Building a three-helix minibinder against a phage virion protein, round by round

The target is a virion structural protein from an unclassified member of the Caudoviricetes, the tailed phages, and the sequence used here may be only one domain of it. The binder is a 78-residue minibinder. Everything below about structure or binding comes from computation; none of it has been measured in a laboratory.

Target sequence: MATKINRGVMYSGTHGNDATAVGIHAGGCASGDIIEFGKLPPGVGIKRVVVGTDRANASAAAEVAIIKDDGSKVVLLTGADINNKMTSADLMLNDVGFDQPLLQVTVSGGAVSASSKLAVYVEYVTLGTK

Starting design: SAREIFRRIRDEMRQASSREDVSIVMLRFLMLMMESDEANAGRIVEIADEIREHVGNRERLEEKFDQMEEVVREMDSS

The predicted pose of the binder on its target:
């Protein structure tokens, strides 16, 4: 049974040509659970994503995706190993237009323990900056 | 213990050779710090982003490390 967990905390760095968003989820989750972190600013191009946990979580894997305003899903990273590991991918600048995409992570393969932190990092560029 | 955690992170950052490595180290640092003071997470992410931007500029990096240590010191104060 998949459960949407709206418990992620989003933080943003200093904005310029490059910017970052960081989501941290505590308290663990079951395999199949979806962790909703928050919306990215409109008009961004996504350059890089990192996802992982800080503890042994055997078989746990993650999908990182954004949900656009119309409900459509764009998968940024799939099958990422998060067993005490950070997995990263460089992206071909994914321009989301004027949407404010919702960042989410779906866990599969295994659970994430309650004592673990699950983290997601997104590097993006905003339009119209020097 | 926040100071001790950051001192270890600072050593890892000096060994890191790319923006990619710095980002991963800082994410691990933030994950550890979330247990103690979520209110300062925004400040930590801001300084970490500036550290990432200055990889390869030793003088600027040390300035940003000093700024992070100040935040960490405030977190350890009662």
């Amino acid at each position: 049974m998949a459960t949407k967990i709206n418990r992620g905390v989003m933080y943003s760095g200093t904005h310029g040509n490059d910017a970052t968003a960081v989501g941290i989820h505590a308290g663990g989750c079951a395999s199949g659970d979806i962790i909703e972190f928050g919306k990215l600013p409109p008009g961004v191009g996504i350059k890089r994503v990192v996802v992982g946990t800080d503890r042994a979580n055997a078989s746990a894997a993650a999908e990182v995706a954004i949900i656009k305003d119309d409900g459509s899903k764009v998968v940024l990273l799939t099958g990422a190993d998060i067993n005490n590991k950070m997995t990263s991918a460089d992206l071909m600048l994914n321009d989301v237009g004027f949407d404010q995409p919702l960042l989410q992570v779906t866990v599969s393969g295994g659970a994430v323990s309650a004592s673990s932190k699950l983290a997601v990092y997104v590097e993006y560029v905003t339009l119209g900056t020097k | 213990s926040a100071r001790e955690i950051f001192r270890r992170i600072r050593d890892e950052m000096r060994q890191a050779s790319s923006r990619e490595d710095v980002s991963i180290v800082m994410l691990r640092f933030l994950m550890l710090m979330m247990e103690s003071d979520e209110a300062n997470a925004g400040r930590i992410v801001e300084i970490a982003d500036e550290i990432r931007e200055h990889v390869g500029n030793r003088e600027r990096l040390e300035e940003k490390f000093d700024q992070m240590e100040e935040v960490v010191r405030e977190m350890d104060s009662s």

The starting design sits against a surface made mostly of target strands, and its contacts come from helix 2, helix 3 and the loop between them. On helix 2, binder L27 and M31 cover an apolar patch that includes target M86 and A119, while S23 hydrogen-bonds to target Y121. At the loop, binder E35 forms a salt bridge with target K117, and M34 rests on target Y11 and I24. On helix 3, A41 and V45 meet target Y11, and R52 forms a salt bridge with target E123. Two spots look electrostatically awkward: binder E20 is near target D90, and binder E53 is near target D18. Each round below changes the best design so far, called the template, and is compared with it.

Round 1 is D49V. D49 is on helix 3, where it contacts target G13 and T20 and hydrogen-bonds to T20. D49V appears beneficial to binding in the model, and it joins the template. V49 still touches G13 but gives up the T20 hydrogen bond, which R52 now makes instead. A likely reason is that a small apolar side chain is easier to bury here than a charged one, which must shed its water.

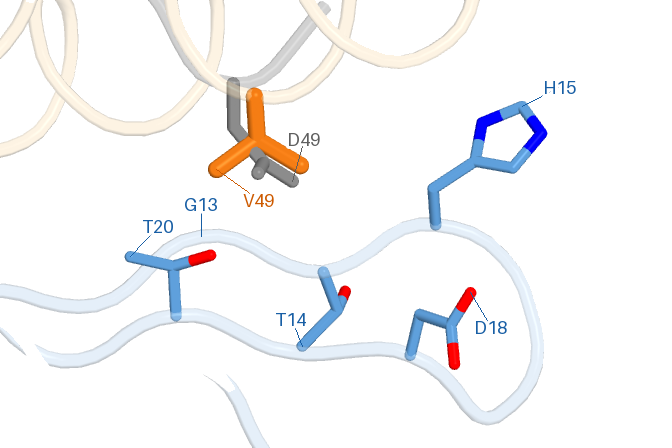
Close-up of D49V with target residues G13, T14, H15, D18 and T20; the old side chain is gray, the new one orange and the target's residues blue. Here and below, any dashes link polar atoms that lie close in one sampled model; the discussion ignores those that don't recur across predictions.

Round 2 is E20K/E38Q/E46I/E53P. On helix 2, E20 forms a salt bridge with target R48 and a hydrogen bond to S88, though it also sits near D90. On helix 3, E38 and E46 only graze the target, and E53 lies against H15 near D18. Under the E20K/E38Q/E46I/E53P variant, interaction with the target is predicted to be strongly disfavoured, so the template stays as it was. The model offers no reliable placement for the new side chains. K20 would bring a positive charge towards R48, a plausible problem, but four mutations together cannot be separated.

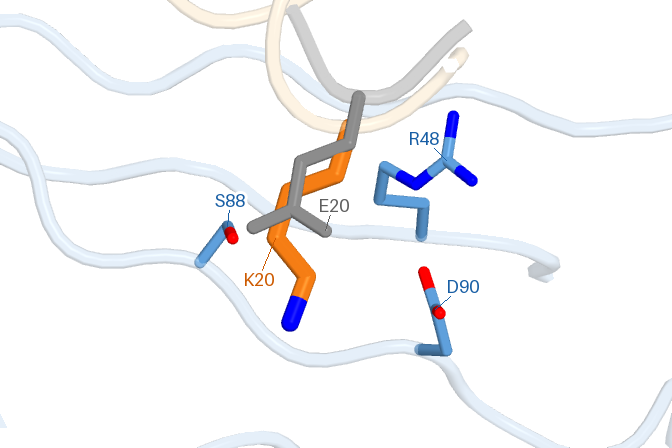
Close-up of E20K with target residues R48, S88 and D90.

Round 3 is S23W/M31A/E35W/V49L. S23 hydrogen-bonds to target R48, Y121 and E123; M31 covers T53, D54, M86, K117 and A119; E35 pairs with K117; V49 touches G13. The predicted binding outcome for S23W/M31A/E35W/V49L, with the template as the point of comparison, is a large loss, and the template is unchanged. Again the new contacts can't be read with confidence. Trimming M31 to alanine removes apolar bulk, and E35W removes a charge that suits K117, so either could contribute.

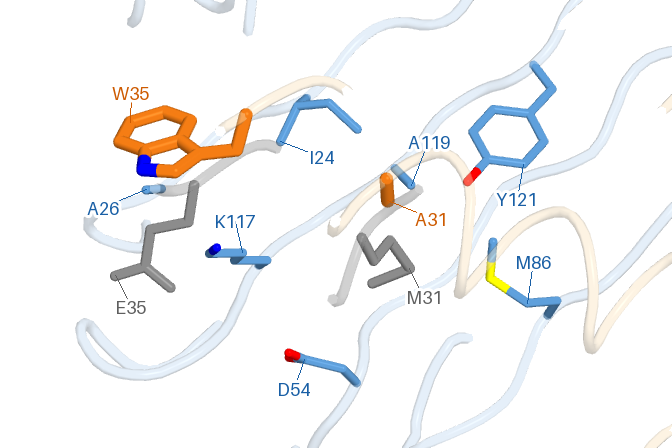
Close-up of M31A and E35W with target residues I24, A26, D54, M86, K117, A119 and Y121.

Round 4 is E20K/V49A. E20 still has its salt bridge to target R48 and its hydrogen bond to S88, and V49 still touches G13. E20K/V49A appears detrimental to binding in the prediction, and the template is kept. Neither new side chain has a dependable modelled position. Like charges at K20 and R48 are a reasonable suspect, though the smaller alanine may matter too.

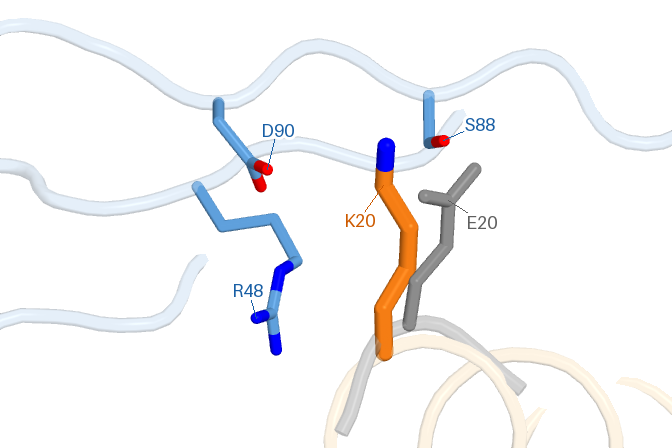
Close-up of E20K with target residues R48, S88 and D90.

Round 5 is E53L alone. E53, on helix 3, rests on target H15 with its negative charge near that of D18. Under the E53L variant, interaction with the target is predicted to be essentially unaffected, and the template does not change. L53 touches both H15 and D18, while S23 loses its hydrogen bond to Y121. Removing the like charge may help, but an apolar side chain offers D18 no polar partner, so the two effects could cancel.

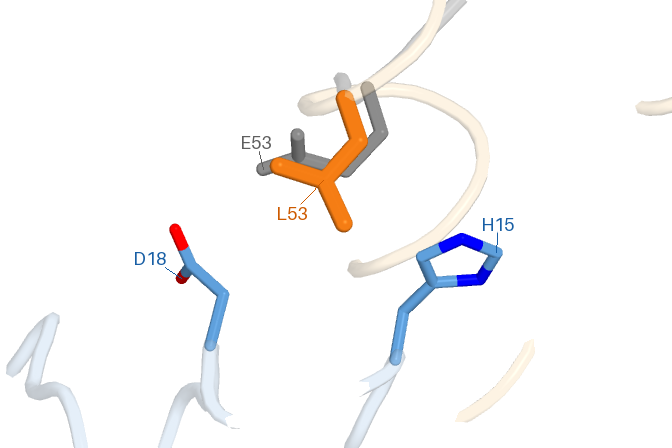
Close-up of E53L with target residues H15 and D18.

Round 6 is S23A/G42N. S23, on helix 2, hydrogen-bonds to target R48, Y121 and E123 and rests on Y121. G42, near the start of helix 3, only grazes Y11. The predicted binding outcome for S23A/G42N, with the template as the point of comparison, is a gain, and both mutations are carried forward. A23 keeps its contact with Y121 but loses all three hydrogen bonds, while N42 gains one to the backbone of S12. That new polar contact may help, but the pair doesn't show which mutation matters more.

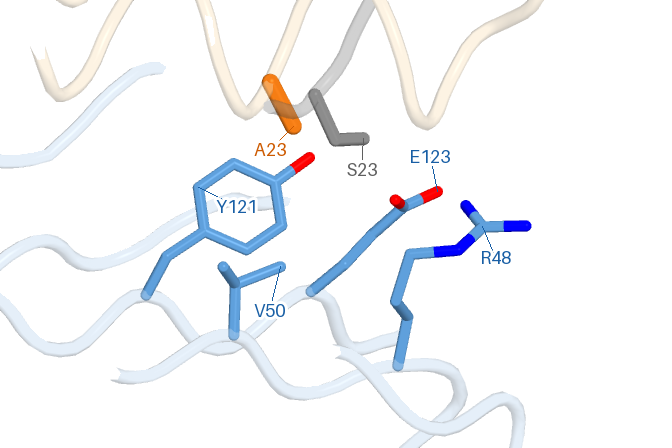
Close-up of S23A with target residues R48, V50, Y121 and E123.

Round 7 is E20R/A23S/E53K. E20 now contacts and hydrogen-bonds to target S88, A23 rests on Y121, and E53 meets H15 near D18. E20R/A23S/E53K appears detrimental to binding, as modelled, so the template holds. R20 does form a salt bridge with D90, S23 recovers its hydrogen bonds to R48, Y121 and E123, and K53 still touches H15. Elsewhere, V45 loses Y11 and L27 loses V22. More polar contacts do not guarantee a better prediction, and the cost can't be pinned on one mutation.

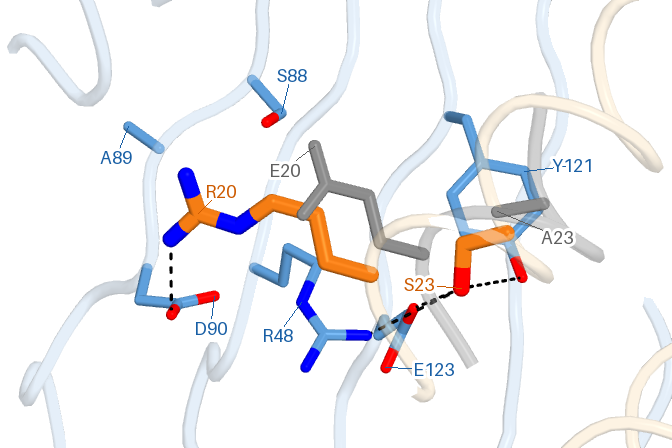
Close-up of E20R and A23S with target residues R48, S88, A89, D90, Y121 and E123.

Round 8 is E53Q. E53 again rests on target H15 beside the like-charged D18. Under the E53Q variant, interaction with the target is predicted to be disfavoured, and the template stays put. Q53 keeps H15 and hydrogen-bonds to D18, which looks like an improvement locally. Away from the mutation, L27 loses V22 and M34 loses K117, but these contacts don't clearly explain the result.

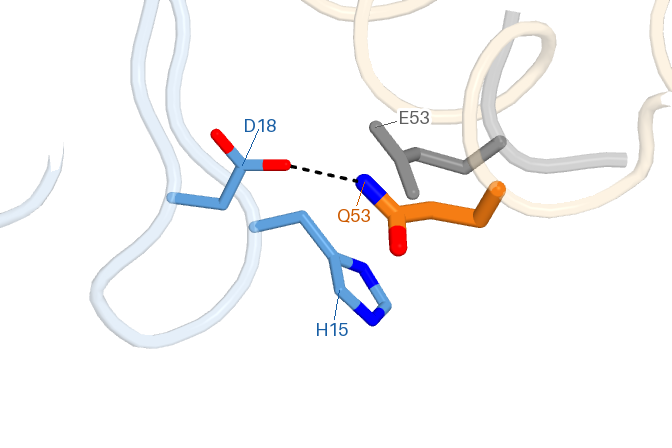
Close-up of E53Q with target residues H15 and D18.

Round 9 is L27S. L27, on helix 2, reaches target V22, V50, M86, A119 and Y121. The predicted binding outcome for L27S, with the template as the point of comparison, is a wash, and the template is retained. S27 drops those apolar contacts and hydrogen-bonds to R48, while the whole binder shifts. In the new pose A23 meets R48 and L30 meets V50, but R19 loses its salt bridge with E123. The shift may compensate for the lost apolar contact, so this is not a simple swap in place.

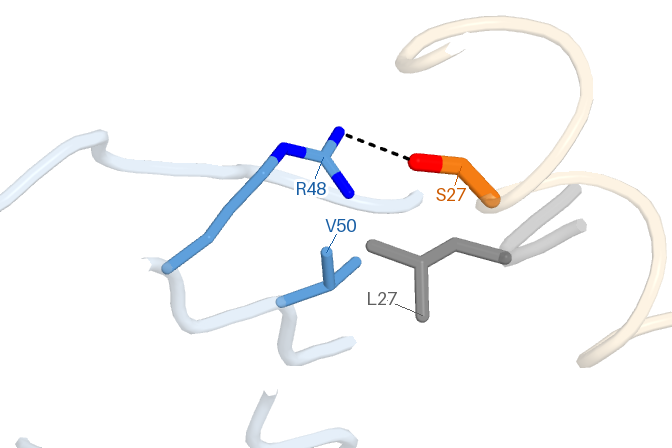
Close-up of L27S, with the old binder laid onto the new pose, and target residues R48 and V50.

Round 10 is M31L/E35W. M31 covers target I24, D54, M86, K117 and A119, and its backbone hydrogen-bonds to K117. E35 forms a salt bridge with the same lysine. M31L/E35W appears detrimental to binding by prediction, and the template is unchanged. L31 keeps most of the apolar contacts but loses I24 and the backbone hydrogen bond. W35 lies against K117 without the opposite charge, which probably suits a lysine less well.

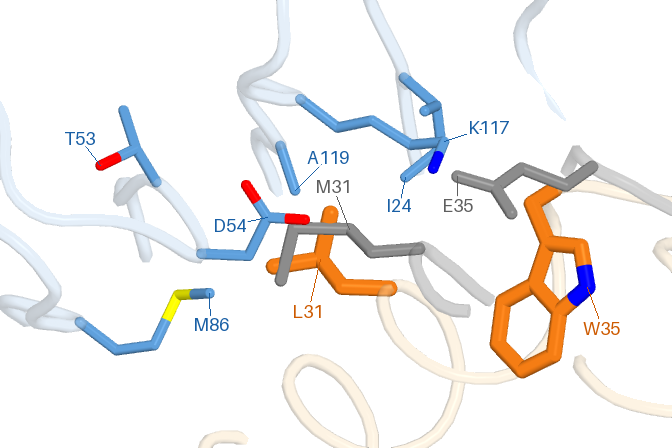
Close-up of M31L and E35W with target residues I24, T53, D54, M86, K117 and A119.

Round 11 is M31L/A41R/V45T/R52L. M31 has the contacts just described. On helix 3, A41 touches target Y11, V45 covers Y11, S12 and V22, and R52 hydrogen-bonds to T20 and Y121 and forms a salt bridge with E123. Under the M31L/A41R/V45T/R52L variant, interaction with the target is predicted to be strongly disfavoured, so the template remains. The modelled pose is too uncertain to read new contacts. Placing a charge at 41 and a more polar side chain at 45 may weaken the apolar contact around Y11, but no single mutation can be blamed.

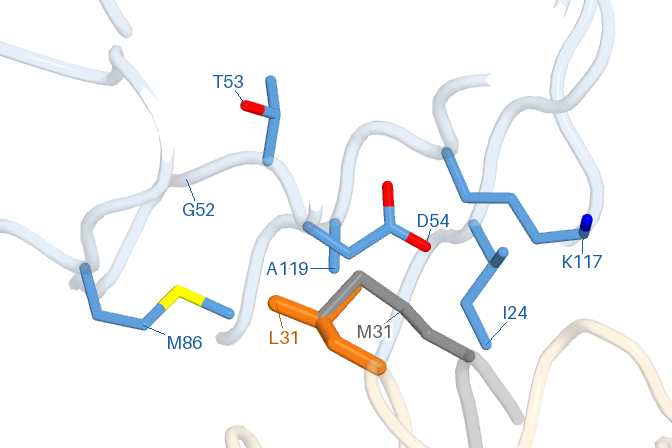
Close-up of M31L with target residues I24, G52, T53, D54, M86, K117 and A119.

Round 12 is R52K. R52 hydrogen-bonds to target T20 and Y121 and pairs with E123. The predicted binding outcome for R52K, with the template as the point of comparison, is a loss, and the template carries on. K52 keeps the salt bridge with E123 but not the two hydrogen bonds. Both side chains are positive, so the lost hydrogen bonds are the likelier cause.

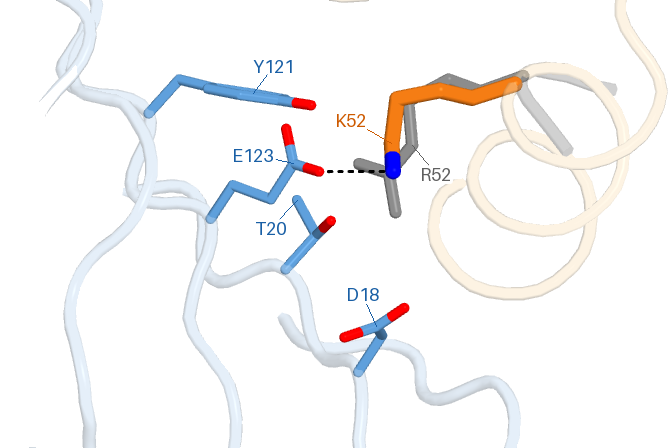
Close-up of R52K with target residues D18, T20, Y121 and E123.

Round 13 is E46T/E50M/R52M/E53Q. E46 grazes target S12 and G13, E50 hydrogen-bonds to H15, R52 holds T20, Y121 and E123, and E53 sits on H15 near D18. E46T/E50M/R52M/E53Q appears beneficial to binding in the model, and all four mutations enter the template. M50 now rests on H15, and Q53 hydrogen-bonds to D18 and to both the side chain and the backbone of H15. T46 and M52 make only light contact, and the E123 salt bridges are gone. Apolar contact from M50 alongside polar contact from Q53 may suit H15, but the gain belongs to the set.

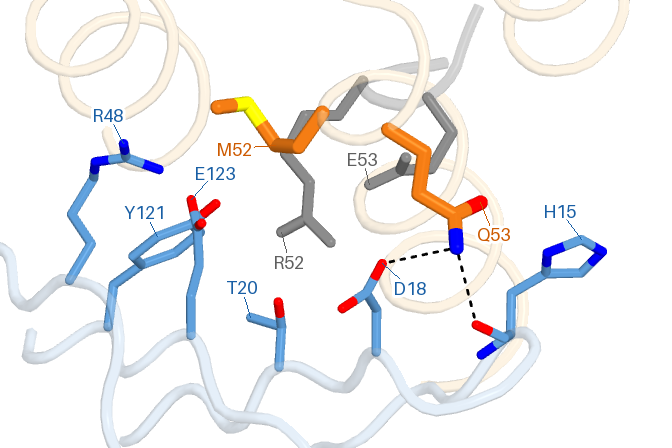
Close-up of E53Q and R52M with target residues H15, D18, T20, R48, Y121 and E123.

Round 14 is A2Y/Q53E. A2, on helix 1, has no lasting contact with the target, while Q53 has the hydrogen bonds to H15 and D18 just described. Under the A2Y/Q53E variant, interaction with the target is predicted to be strongly disfavoured, and the template keeps A2 and Q53. Y2 finds no steady partner either. E53 loses its H15 contacts and again places a negative charge near D18. That repulsion is a plausible cause, though A2Y cannot be excluded.

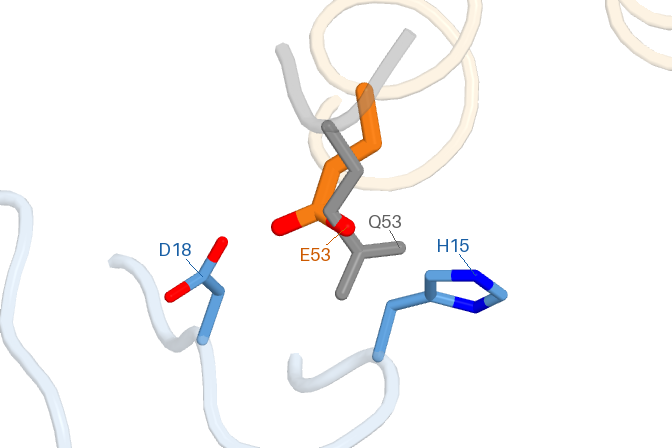
Close-up of Q53E with target residues H15 and D18.

Round 15 is F6Y/L30M/A41L. F6, on helix 1, has no steady target contact; L30, on helix 2, touches target Y121; and A41, on helix 3, touches Y11. The predicted binding outcome for F6Y/L30M/A41L, with the template as the point of comparison, is a gain, and all three mutations are kept. M30 moves onto Y11 and V22, L41 stays on Y11, and Y6 still makes no steady contact. In exchange, E35 loses its salt bridge with K117 and E38 its hydrogen bond to Y11. Greater apolar contact with the Y11 ring may outweigh those losses.

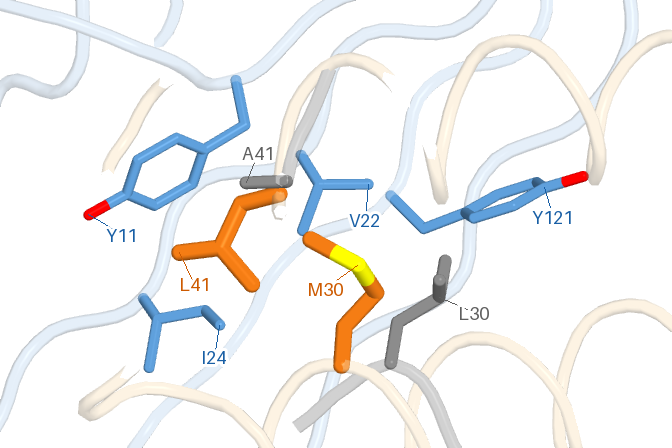
Close-up of L30M and A41L with target residues Y11, V22, I24 and Y121.

Round 16 is M34S. M34, in the loop, touches target I24, A26 and K117. M34S appears beneficial to binding, as predicted, and it becomes part of the template. S34 keeps I24 and hydrogen-bonds to K117, while E35 regains its salt bridge with that lysine. V45 loses V22. A small polar side chain probably suits the charged end of K117 better than methionine does.

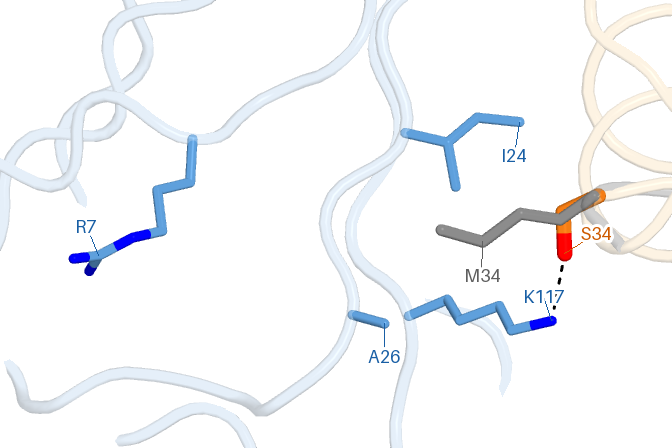
Close-up of M34S with target residues R7, I24, A26 and K117.

The design from round 16 is the overall best, and it is predicted to be far better than the start. It carries F6Y, S23A, L30M, M34S, A41L, G42N, E46T, D49V, E50M, R52M and E53Q.

Final design: SAREIYRRIRDEMRQASSREDVAIVMLRFMMLMSESDEANLNRIVTIAVMIMQHVGNRERLEEKFDQMEEVVREMDSS

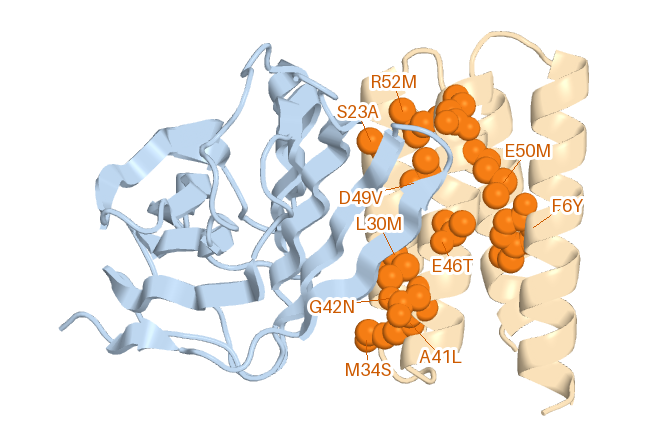
The whole final complex, with the target in pale blue, the binder in pale orange, and the side chains that differ from the start as orange spheres.

What does this target want from a binder? The predictions favor an apolar core flanked by well-matched polar contacts. On helix 2, M31 covers target M86 and A119, and every set of mutations that replaced it did worse, though never in isolation. L27 covers the same patch, but L27S came out even through a shifted pose, so leucine there looks useful rather than proven essential. Around target Y11, the best design uses M30, L41 and V45; the evidence favors apolar side chains, but only from combined mutations.

Near target K117, the predictions favor a small polar residue at 34, supported by a single mutation, and an acid at 35, since both sets containing E35W lost. At 20, keep glutamate: every set that made it positive did worse, despite the nearby D90. At 49, valine beats aspartate on its own, while leucine and alanine appeared only in losing sets.

Positions 52 and 53 call for the most care. R52K lost alone, yet methionine at 52 belongs to a winning set. E53Q also lost alone, then fared well in that same set, where Q53 reaches both H15 and D18. What suits these positions seems to depend on their neighbours, so test them together. Finally, avoid judging a mutation by its count of hydrogen bonds: S23A gave up three in a winning pair, and restoring them in a later set did not rescue it.